Redesigning a nanobody against a bacterial JAB1/MPN/MOV34 protein

A phenylalanine sits beside a proline on a loop of our target, a bacterial JAB1/MPN/MOV34 metalloenzyme domain-containing protein, offering a broad, oily ring to a binding partner.

Target sequence: MPATKELTLTQQIWDEISRHAAEAFPEECCGVILDHGKALEVRRCSNIQNTLHALDPETYRRTATTAYAMDPKELEAILQDAESRGTRIKAFYHSHPDHEAYFSEEDKAFATPFGEPTFPESIQIVISIYGRIVRRTLAFAWSDDKKDFVEIPLRKS

Starting nanobody: DVQLVESGGGLVQAGGSLGLSCAASGTVLYPYGVGWYRQAPGKQREMVATSAIFGKIKYADSAKGRFTISRDNAKNTVYLQMNSLKPEDTAVYYCNYAILPTTGERIDYWGQGTQVTVSS

That ring is the target's F114, and the surrounding site mixes hydrophobic helix surfaces with polar loops. Residues are numbered sequentially along each chain, without an antibody numbering scheme. All structures and changes in binding here are computed, and none has been checked by measurement. Each step makes one or more replacements in the baseline, the best binder so far.

1. In the starting binder, Y32 rests on target F110 and P113 and hydrogen-bonds to the backbone of A109 and F110. Binder K58 forms a salt bridge with target E116, and binder T102 contacts target R62. Does Y32L/K58I/T102D at least match the baseline? Prediction: yes, and it surpasses it, becoming the new baseline. L32 keeps target F110, while I58 has no steady partner. D102 forms a salt bridge with target R62 and hydrogen-bonds to the backbone of T59, R61 and R62. A carboxylate plausibly suits this arginine-bearing loop despite the target's nearby E106, though the gain belongs to the three replacements together.

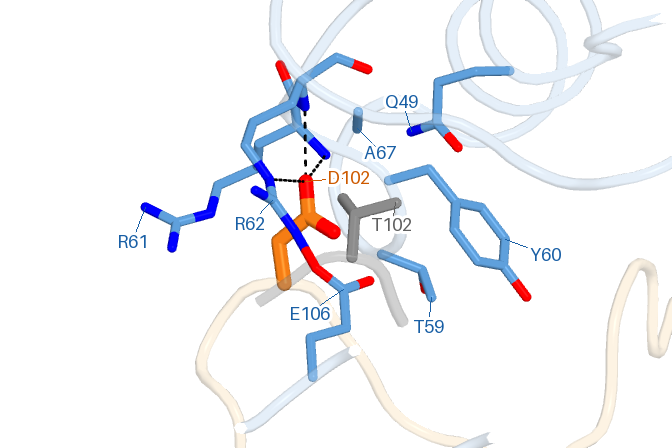
T102D near target T59, R61, R62 and E106, with the old side chain gray, the new one orange and target residues blue. In every panel, a dashed line is a polar contact in that particular model; only those that persist from model to model count as bonds in the text.

2. Binder I53 only grazes target P72. Would I53L bind better or worse than the baseline? Prediction: neither, about the same. The leucine settles against target F110, but exchanging similar hydrophobic side chains seems to add little here. I53 stays.

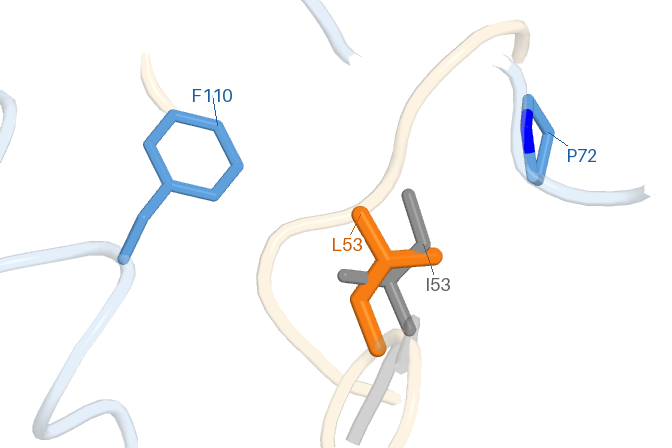
I53L beside target P72 and F110.

3. Binder F54 lies against target M70 and L75, I99 brushes target T59, and L100 meets target E106 and F110. Is F54I/I99V/L100G worth making? Prediction: probably not, as binding is expected to fall sharply. I54 keeps target L75, while V99 and G100 merely skim target Y60, and binder D102 loses its backbone bond to target T59. All three side chains shrink, so lost hydrophobic packing is a likely cause. The baseline stands.

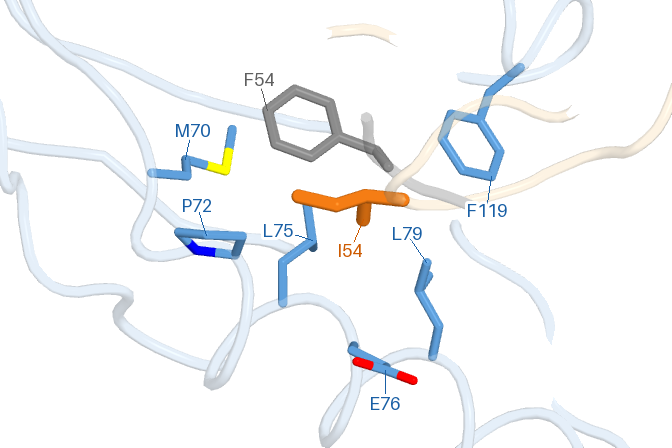
F54I among target M70, P72, L75 and L79.

4. Binder A52 scarcely reaches target P113, F114 and T118. Does A52D improve affinity? Prediction: yes, modelled affinity improves, and D52 is carried forward. The aspartate fits against target P113 and F114 and hydrogen-bonds to T118. Nearby, binder I53 gains target F110, and binder F54 trades target M70 for L79 and F92. A short polar side chain appears to fill a gap and help seat its neighbors in the CDR2 loop.

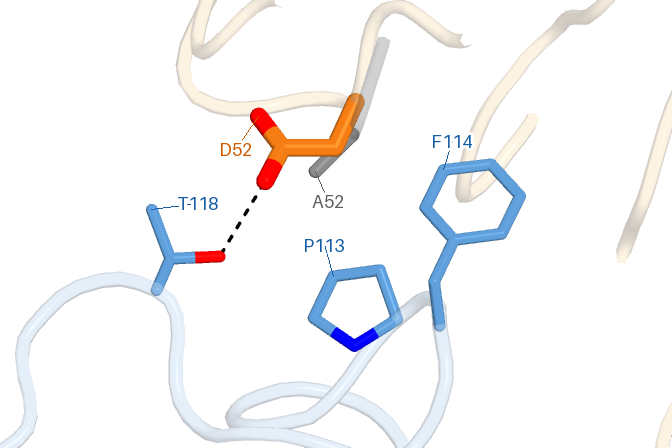
A52D beside target P113, F114 and T118.

5. Binder D52 now holds target P113, F114 and T118. What is the call on D52E: keep, cut or indifferent? Prediction: cut, because computed binding becomes far worse. Glutamate retains those partners, including the hydrogen bond, but binder I53 loses target F110 and binder F54 loses target L79 and F92. Since the charge is unchanged, the extra methylene probably pushes these neighbors out of their seats.

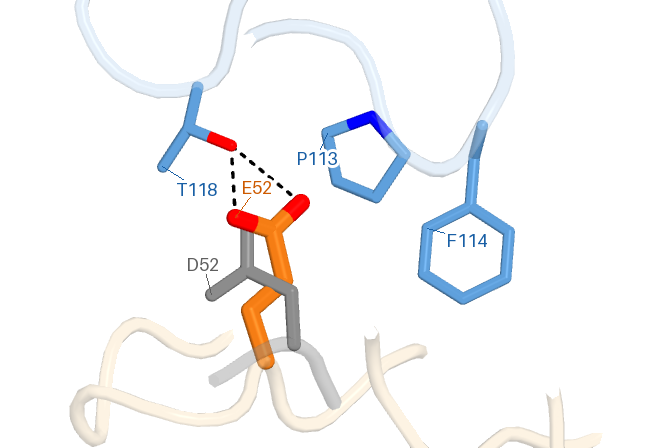
D52E beside target P113, F114 and T118.

6. Binder Y30 nestles among target I48, L52, A69, M70, P72 and F110, hydrogen-bonding to the M70 backbone. D52 holds the target's F114 loop, and T103 touches target R61. Is Y30R/D52E/T103R at least as good as the baseline? Prediction: no, it falls far short and is dropped. R30 keeps target A69 and F110 and bonds to the Y68 backbone, E52 still bonds to target T118, and R103 finds no lasting partner. D52E alone is already costly, so the arginines cannot be judged separately.

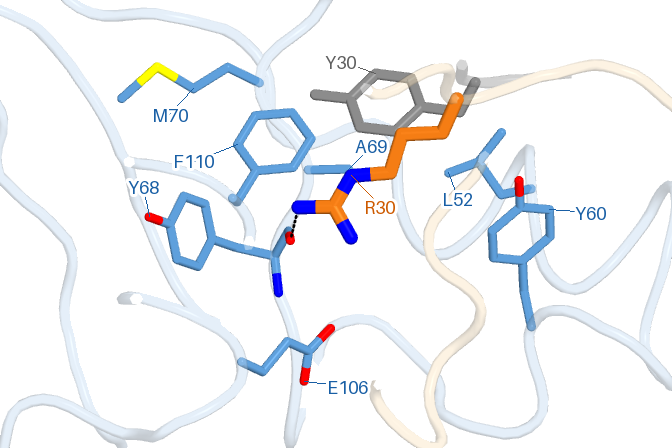
Y30R among target Y68, A69, M70 and F110.

7. Binder G33 makes only glancing contact with target F114, on the loop that D52 holds, while Y30 occupies its patch around target M70. Would Y30L/G33I/D52I bind better or worse? Prediction: far worse, leaving the baseline unchanged. L30 retains just target L52 and P72. I33 and I52 both lean on target P113 and F114, but isoleucine cannot make aspartate's hydrogen bond to T118. That loss, or crowding by two branched side chains, may contribute.

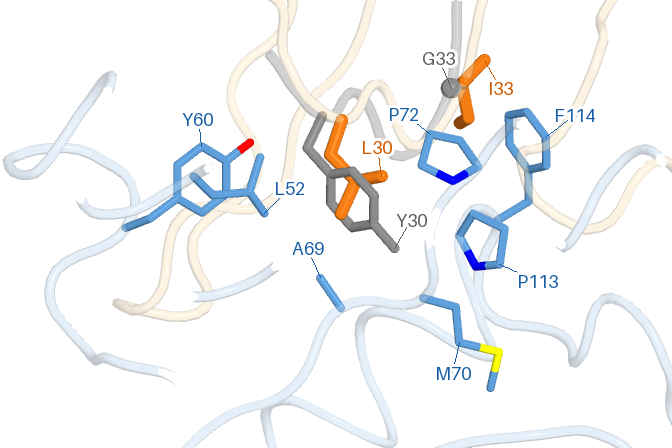
Y30L and G33I with target L52, M70, P72, P113 and F114.

8. Binder R106 hydrogen-bonds to the backbone of target P113 and lies against F114. Is R106L worth it? Prediction: probably not, since binding is expected to fall. Leucine hardly reaches target P113, and binder D102 loses a hydrogen bond to target Q49. Arginine's length and hydrogen-bond donors likely serve this spot better than a shorter, oily group. R106 stays.

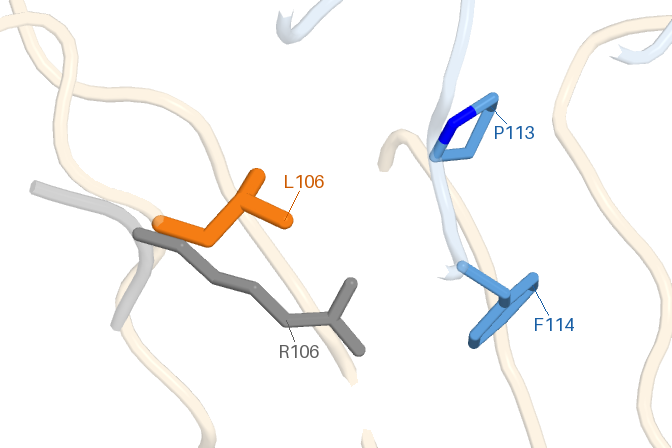
R106L beside target P113 and F114.

9. Binder D52 bonds to target T118, and D102 grips the target's R62 loop. Binder F54 sits among target L75, L79, F92, F110, P113, T118 and F119. Does D52L/F54G/D102L improve affinity? Prediction: no, modelled affinity drops steeply, and the variant is discarded. No reliable bound arrangement emerges, so its contacts cannot be described. Removing an aromatic ring and both carboxylates plausibly strips away too many anchors at once.

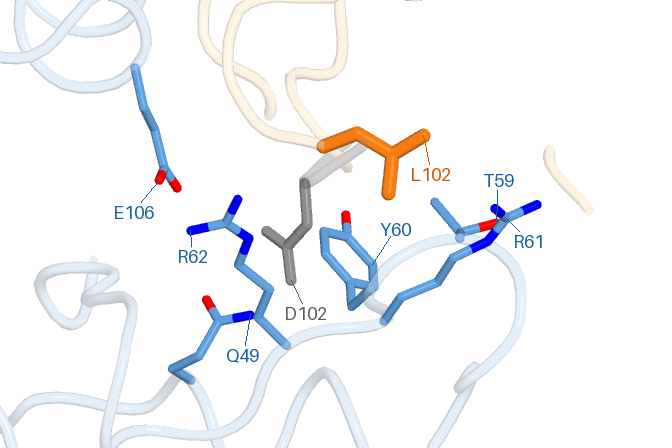
D102L with target Q49, T59, R61 and R62.

10. Binder Y30 still spans its largely hydrophobic patch and bonds to the backbone of target M70. Keep, cut or indifferent on Y30N? Prediction: indifferent, with computed binding about flat. Asparagine retains only target L52, and the contacts do not explain why so much can be lost so cheaply. A residue that touches a lot is not necessarily essential. The baseline keeps Y30.

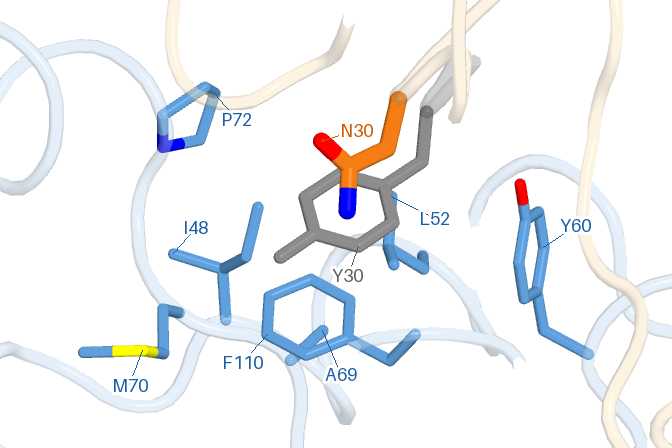
Y30N among target I48, L52, M70, P72 and F110.

11. Binder V28 has no steady partner, G33 just brushes target F114, and P101 rests on target T59. Does V28T/G33L/P101A clear the bar set by the baseline? Prediction: yes, it does better, and all three replacements are carried forward. T28 remains unengaged, and A101 only skims target T59 and E106. L33 covers target P113 and F114, and binder K56 and I58 also close onto that ring, although binder L29 loses its packing. Fuller burial of target F114 is the likeliest explanation, but no step tests G33L alone.

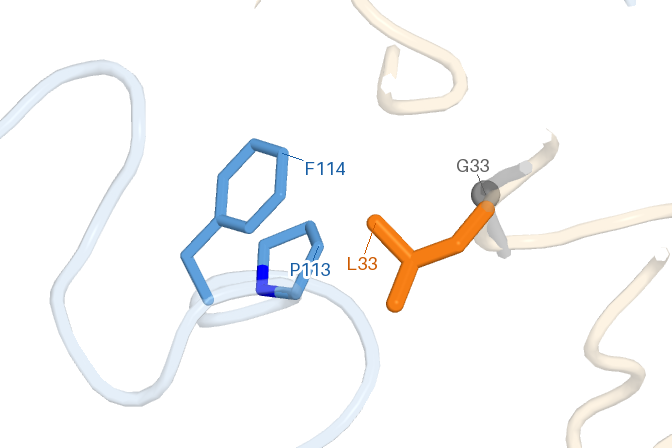
G33L beside target P113 and F114.

12. Binder T28 makes no stable contact, D52 holds the target's F114 loop, and A101 grazes target T59 and E106. Would T28I/D52E/A101S bind better or worse? Prediction: far worse, so the baseline holds. I28 stays unengaged and S101 meets target T59, but E52 loses the hydrogen bond to target T118 and nearly leaves the loop. Given step 5, the longer acid is the main suspect.

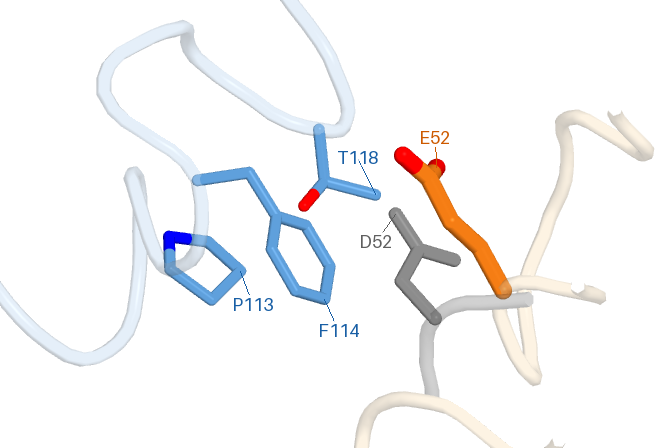
D52E with target P113, F114 and T118.

13. Binder Y30 bonds to target M70, D52 bonds to target T118, and F54 fills the pocket around target L75, L79 and F92. Is Y30W/D52E/F54I worth making? Prediction: probably not, as a large loss of binding is expected. W30 lies on target M70, P72 and L75, E52 loses its hydrogen bond, and I54 reaches only target L79 and F119. Glutamate could account for the drop, perhaps compounded by a poorly filled pocket. None of these replacements is kept.

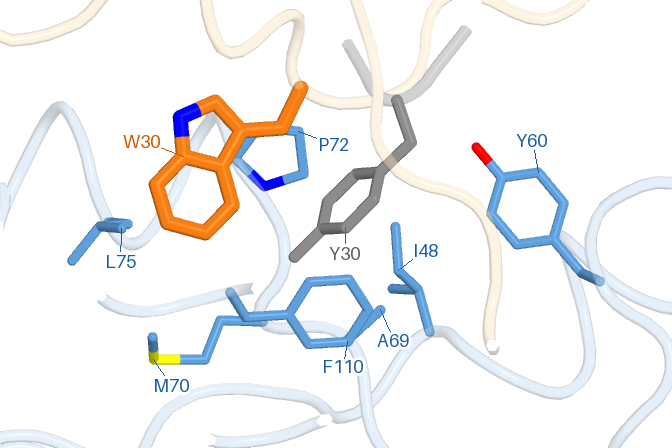
Y30W among target M70, P72, L75 and F110.

14. Binder T27 touches target L55, L33 covers target P113 and F114, and L100 rests on target A109 and F110. Does T27I/L33I/L100D improve affinity? Prediction: no, computed affinity drops sharply, and the baseline stays. The variant cannot be placed on the target with confidence, so any explanation is tentative. Putting a charge against target F110, near the acidic E106, could be costly, though either isoleucine may also matter.

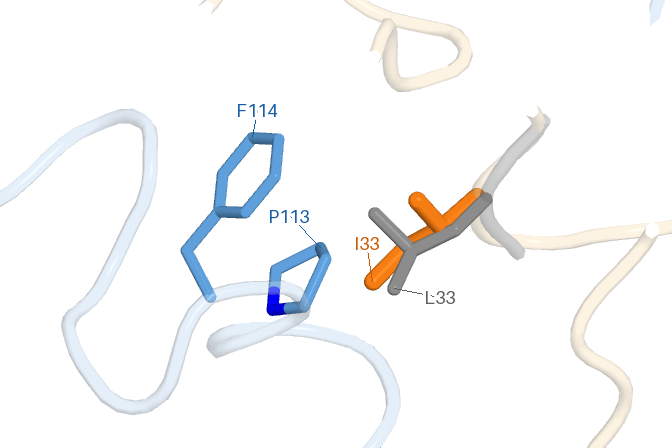
L33I, laid onto the baseline's pose, beside target P113 and F114.

15. Binder I58 leans on target F114. What is the call on I58W: keep, cut or indifferent? Prediction: cut, as modelled binding worsens greatly. Tryptophan still touches target F114, but binder D52 and K56 lose their contact with it, and binder F54 loses target P113. The bulky indole probably disrupts a group of side chains that already fit around the ring.

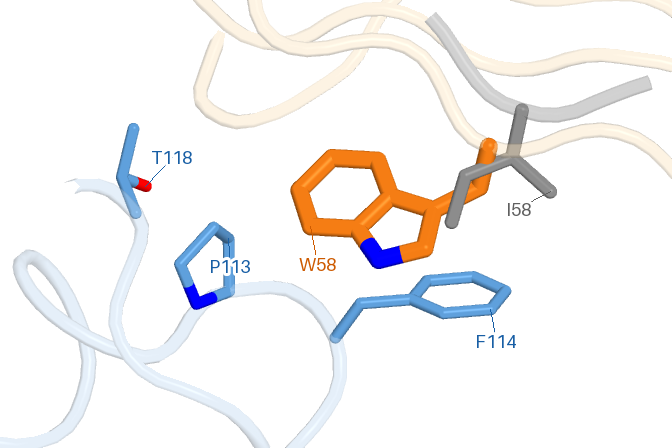
I58W beside target P113, F114 and T118.

The best design is the baseline from step 11, which is predicted to bind far better than the starting nanobody. It carries V28T/Y32L/G33L/A52D/K58I/P101A/T102D.

Final sequence: DVQLVESGGGLVQAGGSLGLSCAASGTTLYPLLVGWYRQAPGKQREMVATSDIFGKIIYADSAKGRFTISRDNAKNTVYLQMNSLKPEDTAVYYCNYAILADTGERIDYWGQGTQVTVSS

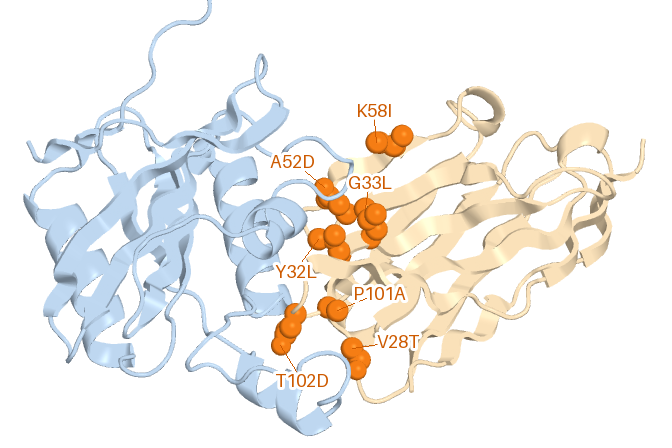
The final complex, with the target pale blue, the binder pale orange and side chains that differ from the start as orange spheres.

So what does this target want from a binder? The predictions favor a close fit around its P113 and F114, supplied by binder L33, T50, D52, K56 and I58. The clearest preference is for aspartate at binder position 52, which reaches target T118 while leaving its neighbors well seated. Avoid glutamate there and tryptophan at 58. Arginine is favored over leucine at binder position 106, although it is not among the final model's main contacts.

Elsewhere, the predictions favor an aromatic binder F54 in the pocket around target L75, L79 and F92, leucines at binder positions 32 and 100 against target F110, and an aspartate at 102 facing target R62. These preferences, like that for L33, rest on combined replacements and are less certain. Still, every variant that alters binder F54 or L100 is predicted to bind far worse, so shrinking either one or putting an acid at 100 looks risky. There is more freedom at binder position 53, which accepts leucine, and at 30, where asparagine is predicted to do about as well as the much more extensively packed tyrosine.